# Designing an antibody against a PqqD family protein

Our target is a PqqD family protein from Eubacteriales: MHMPNCFYIDGVKSLIFRQEENCYITFDPINLEFIRLNYIGAEILYCISLNMSYDKMVDYFIEKYCIESDIVKKDIIQFLDGYSCNVLIQEKLSELNFNTILGINI

We start from this antibody Fv, with each chain numbered sequentially: VH: QVQLVQSGAEVKKPGASVKVSCKASGYDFADYLIHWVRQAPGQRLEWMGDIYPLVAMIGYNQKFKGRVTITRDTSASTAYMELSSLRSEDTAVYYCARDELGELDSWGQGTLVTVSS VL: DIVMTQSPLSLPVTPGEPASISCRSRQSDDDDGLEEYLAWYLQKPGQSPQLLIYKASNRFSGVPDRFSGSGSGTDFTLKISRVEAEDVGVYYCFQSFQIPYTFGGGTKLEIK

Folding the sequences together gives this model.
């Protein structure tokens, strides 16, 4: 799967991700700052933009990168937990069955 | 309602520059990409570039690199496209269009730029 | 660059009859993923382009259901089940997957 020059995650506020050289730039509307995503982080979000479920995403990364399932799962969780705009996509993450792997903290 | 209103027709000589404006209304200008597309008489539509106004991130068609400059003024809700070193083959209607989630869902009325000696 | 080739270039249609327009992509590298960024536009005489279909098959808001899009990989089709007089104009396919974004050459639909 090749990455587009620009992709979007629709939600409460639409998020726009734009390629710049070997990374992706997006704006965090909560903290009012720009986020620079590496290729893998951007690819995780792109898979989400395509409505790829958690299980399908794990299988995709295992096949593409030839990495063990446990490592793939850990990397996805770590990225999403550390992504400052994850609150803006929580409904979409729930629809894609990510709620079984994300921590619940209020 | 979303509306894009462009500046009026222009007549230019070869070697000059033209700057077309695109004033947006009915939405939050900074949040949506603006694309520039031109159409020479009897020809297909041709993508020139785009801008993400919030961050001034710009994509250019390399065909126009060095001659096209895309800018914006967020306080005026206006995007601009400037084409320099004009040639007769630059005679075209120039459009701006709003990008909503990858789709050019609203287009300006077009600006005819005529380049003649 | 991704080259978009349309056929036919001219399409005369009797009102009430179906129409079909083809768009094929060609690039030097790879064009998988194109269907998420494939759109169809109609330019009616003297007007700005208007969006008809996005993501290869989704009708834009307000577009009649006689318009449908399909295709995958490198081959895409726009169909009009019953052509009406207001459907005349030039139809363009458009890819916004990789810069430079490109339009097809256009298909002029005419009433015969």
């Amino acid at each position: 799967m090749h990455m587009p020059n620009c992709f979007y995650i629709d939600g409460v506020k639409s998020l726009i991700f734009r390629q710049e050289e070997n990374c992706y730039i997006t704006f965090d509307p909560i903290n009012l700052e720009f986020i620079r995503l590496n290729y893998i982080g951007a690819e995780i979000l792109y898979c989400i933009s395509l409505n790829m479920s958690y299980d399908k995403m794990v299988d995709y990364f295992i096949e593409k990168y030839c990495i063990e399932s446990d490592i793939v799962k850990k990397d996805i969780i770590q990225f999403l937990d550390g992504y400052s705009c994850n609150v803006l996509i929580q409904e979409k993450l729930s629809e894609l069955n990510f709620n079984t792997i994300l921590g619940i903290n209020i | 309602q979303v509306q894009l209103v462009q500046s009026g027709a222009e007549v230019k000589k070869p070697g000059a520059s033209v700057k077309v404006s695109c004033k947006a209304s009915g939405y939050d200008f900074a949040d949506y990409l603006i694309h520039w597309v031109r159409q020479a008489p009897g020809q297909r539509l041709e993508w020139m570039g785009d801008i993400y106004p919030l961050v001034a991130m710009i994509g250019y068609n390399q065909k126009f690199k060095g001659r096209v400059t895309i800018t914006r003024d967020t306080s005026a809700s206006t995007a601009y496209m400037e084409l320099s070193s004009l040639r007769s083959e630059d005679t075209a209607v120039y459009y701006c269009a709003r990008d909503e989630l990858g789709e050019l869902d609203s287009w300006g009325q077009g600006t005819l730029v005529t380049v003649s000696s | 660059d991704i080259v978009m080739t349309q056929s036919p270039l001219s399409l005369p249609v009797t009102p009430g009859e179906p129409a079909s327009i083809s768009c094929r992509s060609r690039q030097s590298d790879d064009d998988d993923g194109l269907e998420e960024y494939l759109a169809w536009y109609l330019q009616k005489p003297g007007q700005s382009p208007q969006l008809l279909i996005y993501k290869a098959s989704n009708r834009f808001s307000g577009v009649p259901d006689r318009f449908s899009g399909s295709g995958s990989g490198t081959d895409f089709t726009l169909k009009i089940s019953r052509v009406e007089a207001e459907d005349v104009g030039v139809y363009y396919c458009f890819q916004s997957f990789q810069i430079p974004y490109t339009f097809g050459g256009g298909t002029k639909l005419e009433i015969k």

Every structure and binding outcome we discuss is predicted by computation, and none is measured in a laboratory.

## 1. Light Y101G

We begin in CDR-L3 with light Y101G, which the model finds less likely to bind. The tyrosine only grazes target N5 and C6, and glycine makes no lasting contact. Heavy L101 also loses its packing against target D10. The ring may help support the neighbouring loops, though that is an inference. We keep the starting design.

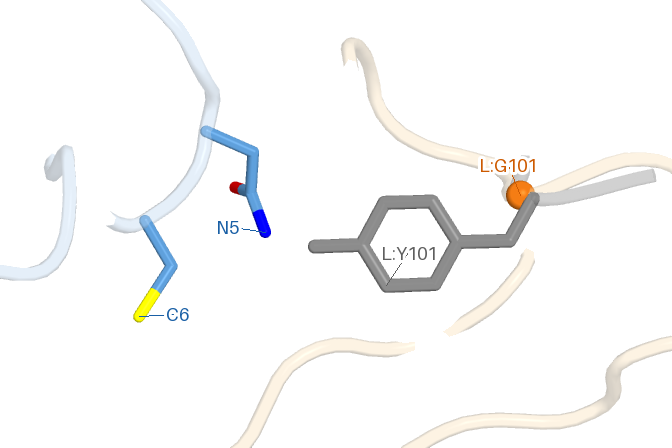
Light Y101G beside target N5 and C6, with the old side chain in gray, the new in orange and target residues in blue. In every panel, a dashed line is a polar contact in that particular model; the description keeps to bonds found in a majority of the models.

## 2. Light Y101N

At the same position, light Y101N also lowers the predicted chance of binding. Asparagine loses the faint contact with target N5 and C6, while heavy M57 gains packing against target F34. Neither glycine nor a small polar side chain replaces tyrosine, which suggests that its bulk matters. Light Y101 stays.

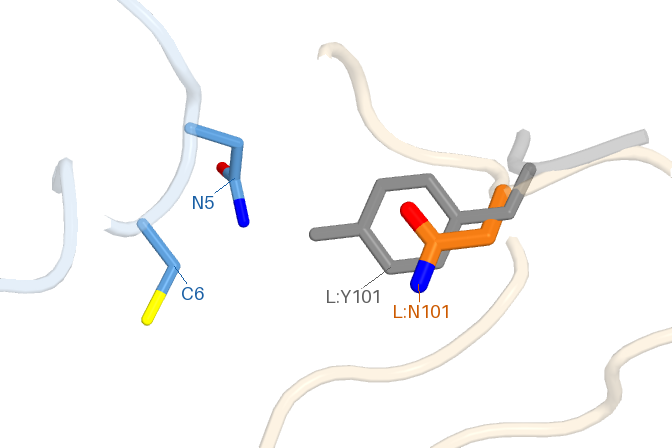
Light Y101N near target N5 and C6.

## 3. Heavy G102R

Now take heavy G102R, in CDR-H3. By the model, this variant is more likely to bind. Glycine hardly reaches target Y8, whereas arginine packs against both C6 and Y8 on a target strand. Notice that no salt bridge appears. Arginine has a long hydrocarbon stem and a flat end, so the benefit plausibly comes from covering surface that glycine cannot. This becomes the best design so far.

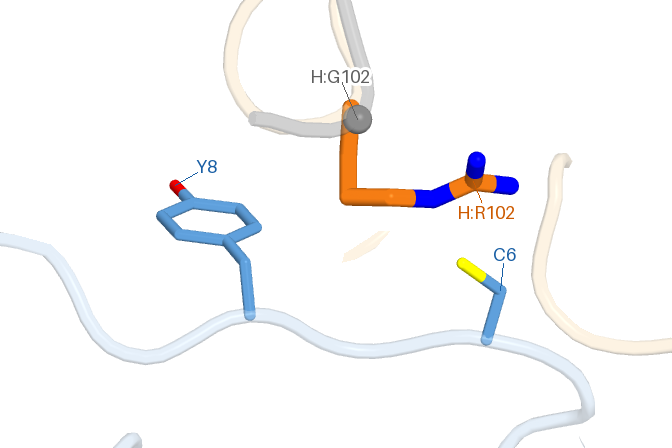
Heavy G102R with target C6 and Y8.

## 4. Heavy D31S/L33Y/D50G

With heavy D31S/L33Y/D50G, binding becomes far less likely in the model. Beforehand, heavy D31 lightly touches target K13 and I16, heavy L33 rests against I16, and heavy D50 forms a salt bridge with target R18. Afterwards, the antibody cannot be placed reliably, so we have no new contacts to read. Losing the charge pair or crowding I16 could each be responsible. We discard the set.

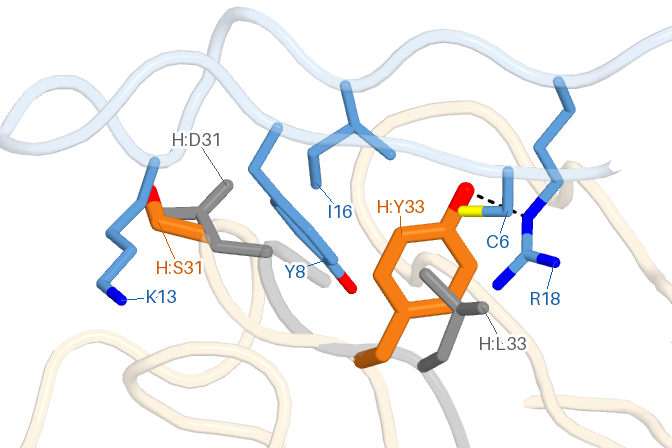
Heavy L33Y and D31S among target C6, Y8, K13, I16 and R18.

## 5. Heavy L54V/L101R and light G33N

Heavy L54V/L101R together with light G33N raises the predicted likelihood of binding. In CDR-H2, the smaller valine still packs against target F27. Heavy R101 gives up leucine's backbone hydrogen bond to target Y8 but keeps the packing there, and adds packing and a salt bridge with target D10. In CDR-L1, light N33 reaches L50 on a target helix, where glycine has no stable contact.

Other contacts shift too: light D29 and D32 gain hydrogen bonds to target H2, while light E36 leaves target L50. We cannot credit any single substitution, and we carry all three forward.

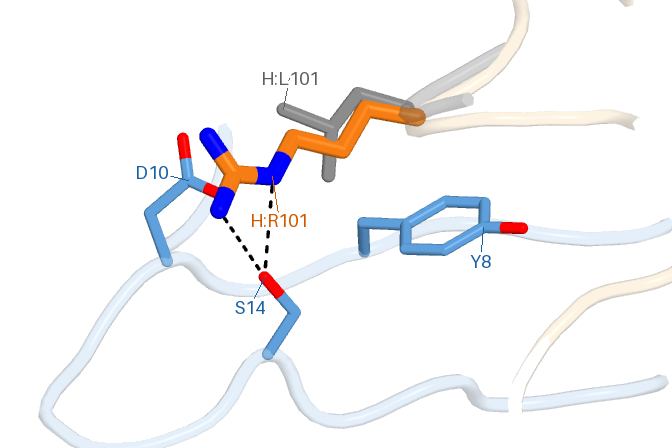
Heavy L101R alongside target Y8, D10 and S14.

## 6. Heavy D31P and light D32E/Y37L

Next comes heavy D31P with light D32E/Y37L, a variant less likely to bind, by the model. Proline removes the salt bridge to target K13 and only brushes I16. Light E32 still lies against target H2, but without the hydrogen bonds of the shorter aspartate. Light L37 keeps target P4 and loses target Y46. Each substitution gives something up, so the cause is open, and we adopt none.

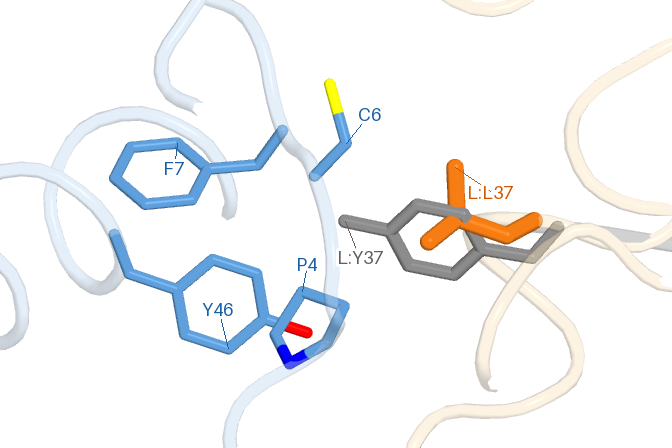
Light Y37L with target P4, C6, F7 and Y46.

## 7. Light D32Q/N33M/F97L

The model rates light D32Q/N33M/F97L far less likely to bind. Glutamine lets go of target H2, although methionine adds target M1 to the contact with L50. In CDR-L3, leucine preserves the backbone hydrogen bond with target N5 and the packing against H2 and P4, but misses M3. A poorer fit around the target's N-terminus is a reasonable guess. The best design so far stands.

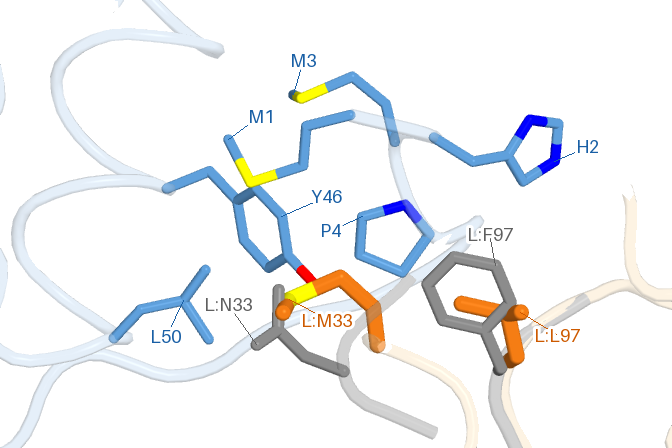
Light F97L and N33M beside target M1, H2, M3, P4, Y46 and L50.

## 8. Heavy Y52D/I58P and light F97H

When we combine heavy Y52D/I58P with light F97H, the predicted chance of binding falls sharply. Heavy Y52 spans target I16 and R18, while aspartate retains only R18. Heavy position 58 scarcely meets R18 with either side chain, though proline could constrain the loop. Light H97, like leucine, loses target M3. Removing aromatic cover from hydrophobic residues may be costly, but these effects are entangled. We set the variant aside.

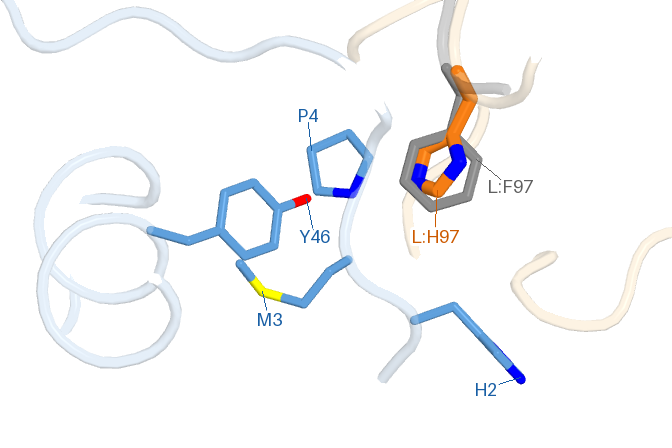
Light F97H near target H2, M3, P4 and Y46.

## 9. Light D31Y

Light D31Y alone leaves the design about as likely to bind, by the model. Aspartate hydrogen-bonds to the backbone of target M1, and tyrosine instead leans against target H2. Meanwhile, light D29 loses its hydrogen bond to H2, and light N33 comes off target L50. This looks like an even exchange, and we stay with aspartate.

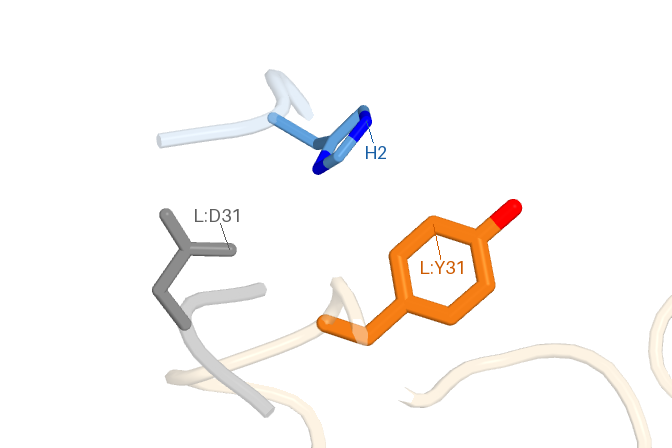
Light D31Y beside target H2, with the old binder laid onto the new pose.

## 10. Heavy R101P

Back in CDR-H3, heavy R101P makes little difference to the predicted likelihood of binding. Proline keeps the packing against target Y8 but loses target D10, salt bridge included. We can infer that this bridge is dispensable, perhaps because pairing charges also means pulling them away from water. The best design so far keeps its arginine.

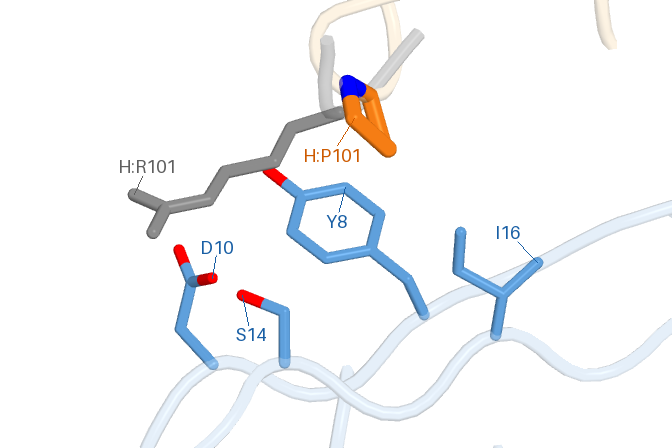
Heavy R101P with target Y8, D10, S14 and I16.

## 11. Heavy D50W/D99A and light D31R

Heavy D50W/D99A plus light D31R is far less likely to bind, according to the model. Each aspartate has a polar partner: heavy D50 pairs with target R18, heavy D99 hydrogen-bonds to target Y8, and light D31 to the backbone of target M1. The variant yields no trustworthy arrangement of the complex. Both trials that replace heavy D50 end this way, which points toward its salt bridge without isolating it. Nothing is carried forward.

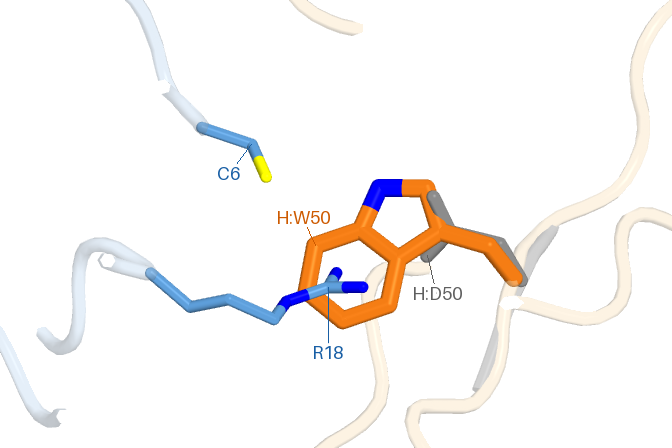
Heavy D50W near target C6 and R18, with the variant laid onto the earlier design's pose.

## 12. Heavy G59A/R101Y and light F97S

Consider heavy G59A/R101Y with light F97S, for which the model makes binding much less likely. Alanine gains packing against target R18. Tyrosine trades target D10 for contact with G11 and a backbone hydrogen bond to Y8. Serine holds the backbone bond with target N5 but loses all of phenylalanine's packing across H2, M3 and P4.

That loss is a natural suspect. However, the salt bridge from heavy D31 to target K13 also disappears, and heavy R102 now sits near the like charge of target R18. We leave these substitutions behind.

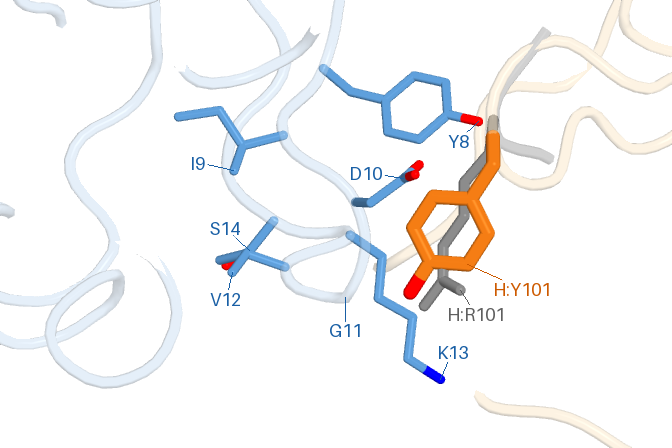
Heavy R101Y along target residues Y8 through S14.

## 13. Heavy L33T

A single substitution in CDR-H1, heavy L33T, makes the design less likely to bind in the model. Leucine packs against target I16, while the shorter, more polar threonine only skims Y8, I16 and R18. Across the interface, light I99 loses its backbone hydrogen bond to target N5, and light Q98 gains a bond to the backbone of target M3. I16 appears to need a hydrophobic partner with enough reach, and leucine stays.

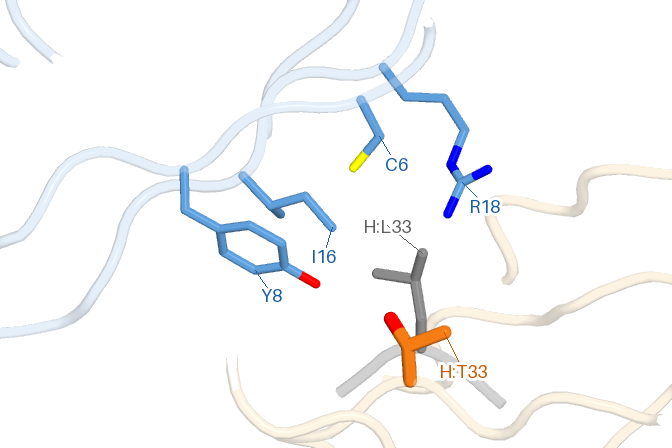
Heavy L33T among target C6, Y8, I16 and R18.

## 14. Heavy V54I and light D29Q/I99R

For heavy V54I with light D29Q/I99R, the predicted likelihood of binding drops steeply. Isoleucine meets target F27 just as valine does, and glutamine loses the hydrogen bond to target H2. Light R99 preserves the contacts with target N5 but brings a positive charge close to target R18. Repulsion is a plausible contributor, though it is not tested alone. We keep the best design so far.

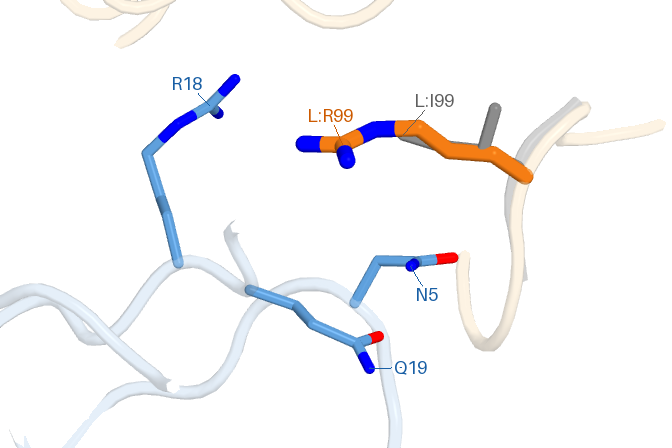
Light I99R with target N5, R18 and Q19.

## 15. Heavy E103S and light D31Y/N33Y

Heavy E103S with light D31Y/N33Y gives a design that is more likely to bind, by the model. Heavy position 103 has no persistent target contact before or after. Light Y31 exchanges a hydrogen bond to target M1 for packing against H2, and light Y33 extends the contact with target L50 to M1 and M52. Nearby, light D29 and D32 lose their hydrogen bonds to target H2, while light D30 gains one through the backbone.

Remember that light D31Y alone is neutral, so the gain seems to need at least one of its companions. A broad ring suits a patch of leucine and methionines, but removing the heavy-chain charge may also matter. We keep all three.

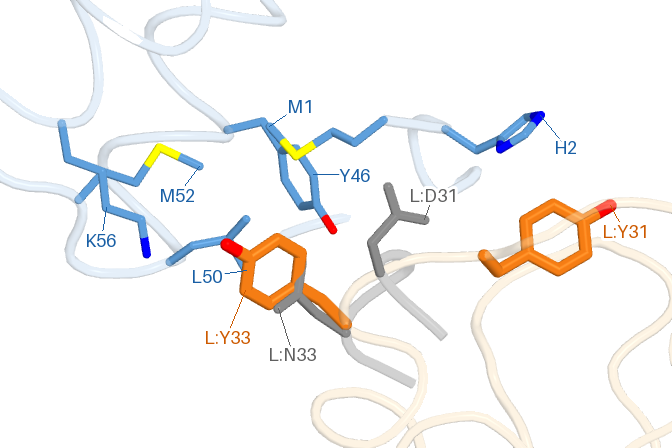
Light N33Y and D31Y beside target M1, H2, Y46, L50, M52 and K56.

## 16. Light F97W

Light F97W lowers the modelled chance of binding. Tryptophan, like phenylalanine, covers target H2, M3 and P4 and keeps the backbone bond with N5, so its own contacts do not explain the result. In CDR-L1, light D30 and Y31 lose their contacts with target H2, while light D32 gains a hydrogen bond to it. Perhaps the larger ring disturbs that neighbouring fit. We retain phenylalanine.

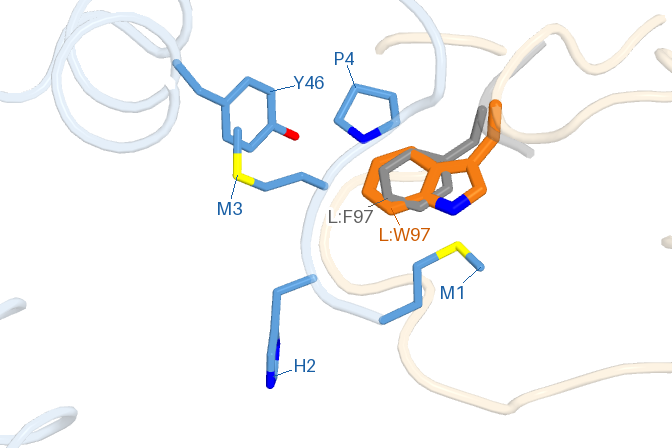
Light F97W with target M1, H2, M3, P4 and Y46.

## What this target wants from a binder

Relative to the start, our best design carries heavy L54V/L101R/G102R/E103S and light D31Y/G33Y, and the model finds it far more likely to bind.

Here is its sequence: VH: QVQLVQSGAEVKKPGASVKVSCKASGYDFADYLIHWVRQAPGQRLEWMGDIYPVVAMIGYNQKFKGRVTITRDTSASTAYMELSSLRSEDTAVYYCARDERRSLDSWGQGTLVTVSS VL: DIVMTQSPLSLPVTPGEPASISCRSRQSDDYDYLEEYLAWYLQKPGQSPQLLIYKASNRFSGVPDRFSGSGSGTDFTLKISRVEAEDVGVYYCFQSFQIPYTFGGGTKLEIK

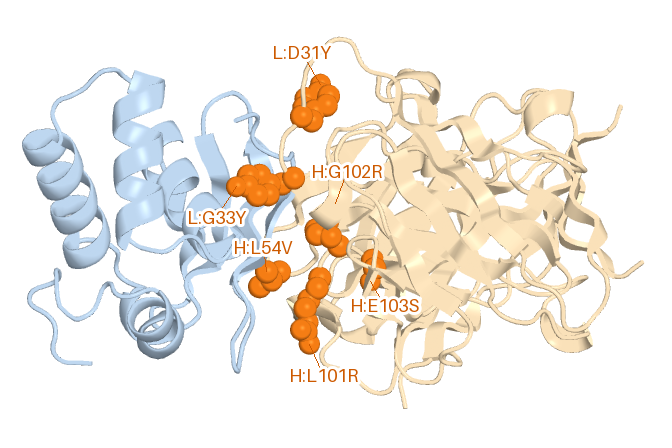
The whole final complex, with the target in pale blue, the binder in pale orange and side chains that differ from the start as orange spheres.

So what do the predictions favor? On the target's strands, they favor side chains with reach: leucine at heavy 33 against target I16, and arginine at heavy 102 against target C6 and Y8. Single substitutions support both. Combined substitutions suggest keeping acidic heavy D50 opposite target R18 and aromatic heavy Y52 over I16 and R18. Heavy D31 pairs with target K13, and hydrophobic heavy V54, V55 and M57 cover target F27, F34 and I25. Heavy 101 accepts either arginine or proline.

Around the target's N-terminus and nearby helix, the predictions favor aromatic rings. Phenylalanine at light 97 lies across target H2, M3 and P4, beside backbone hydrogen bonds to N5. With less direct support, tyrosine suits light 33, against target M1, L50 and M52, and light 37, against target P4 and Y46.

The predictions argue against shrinking light Y101, putting a short polar residue at heavy 33, or enlarging light F97 to tryptophan. More tentatively, they discourage giving up the contact between light F97 and target M3, removing the acidic partner of target R18, or placing a positive charge beside that arginine.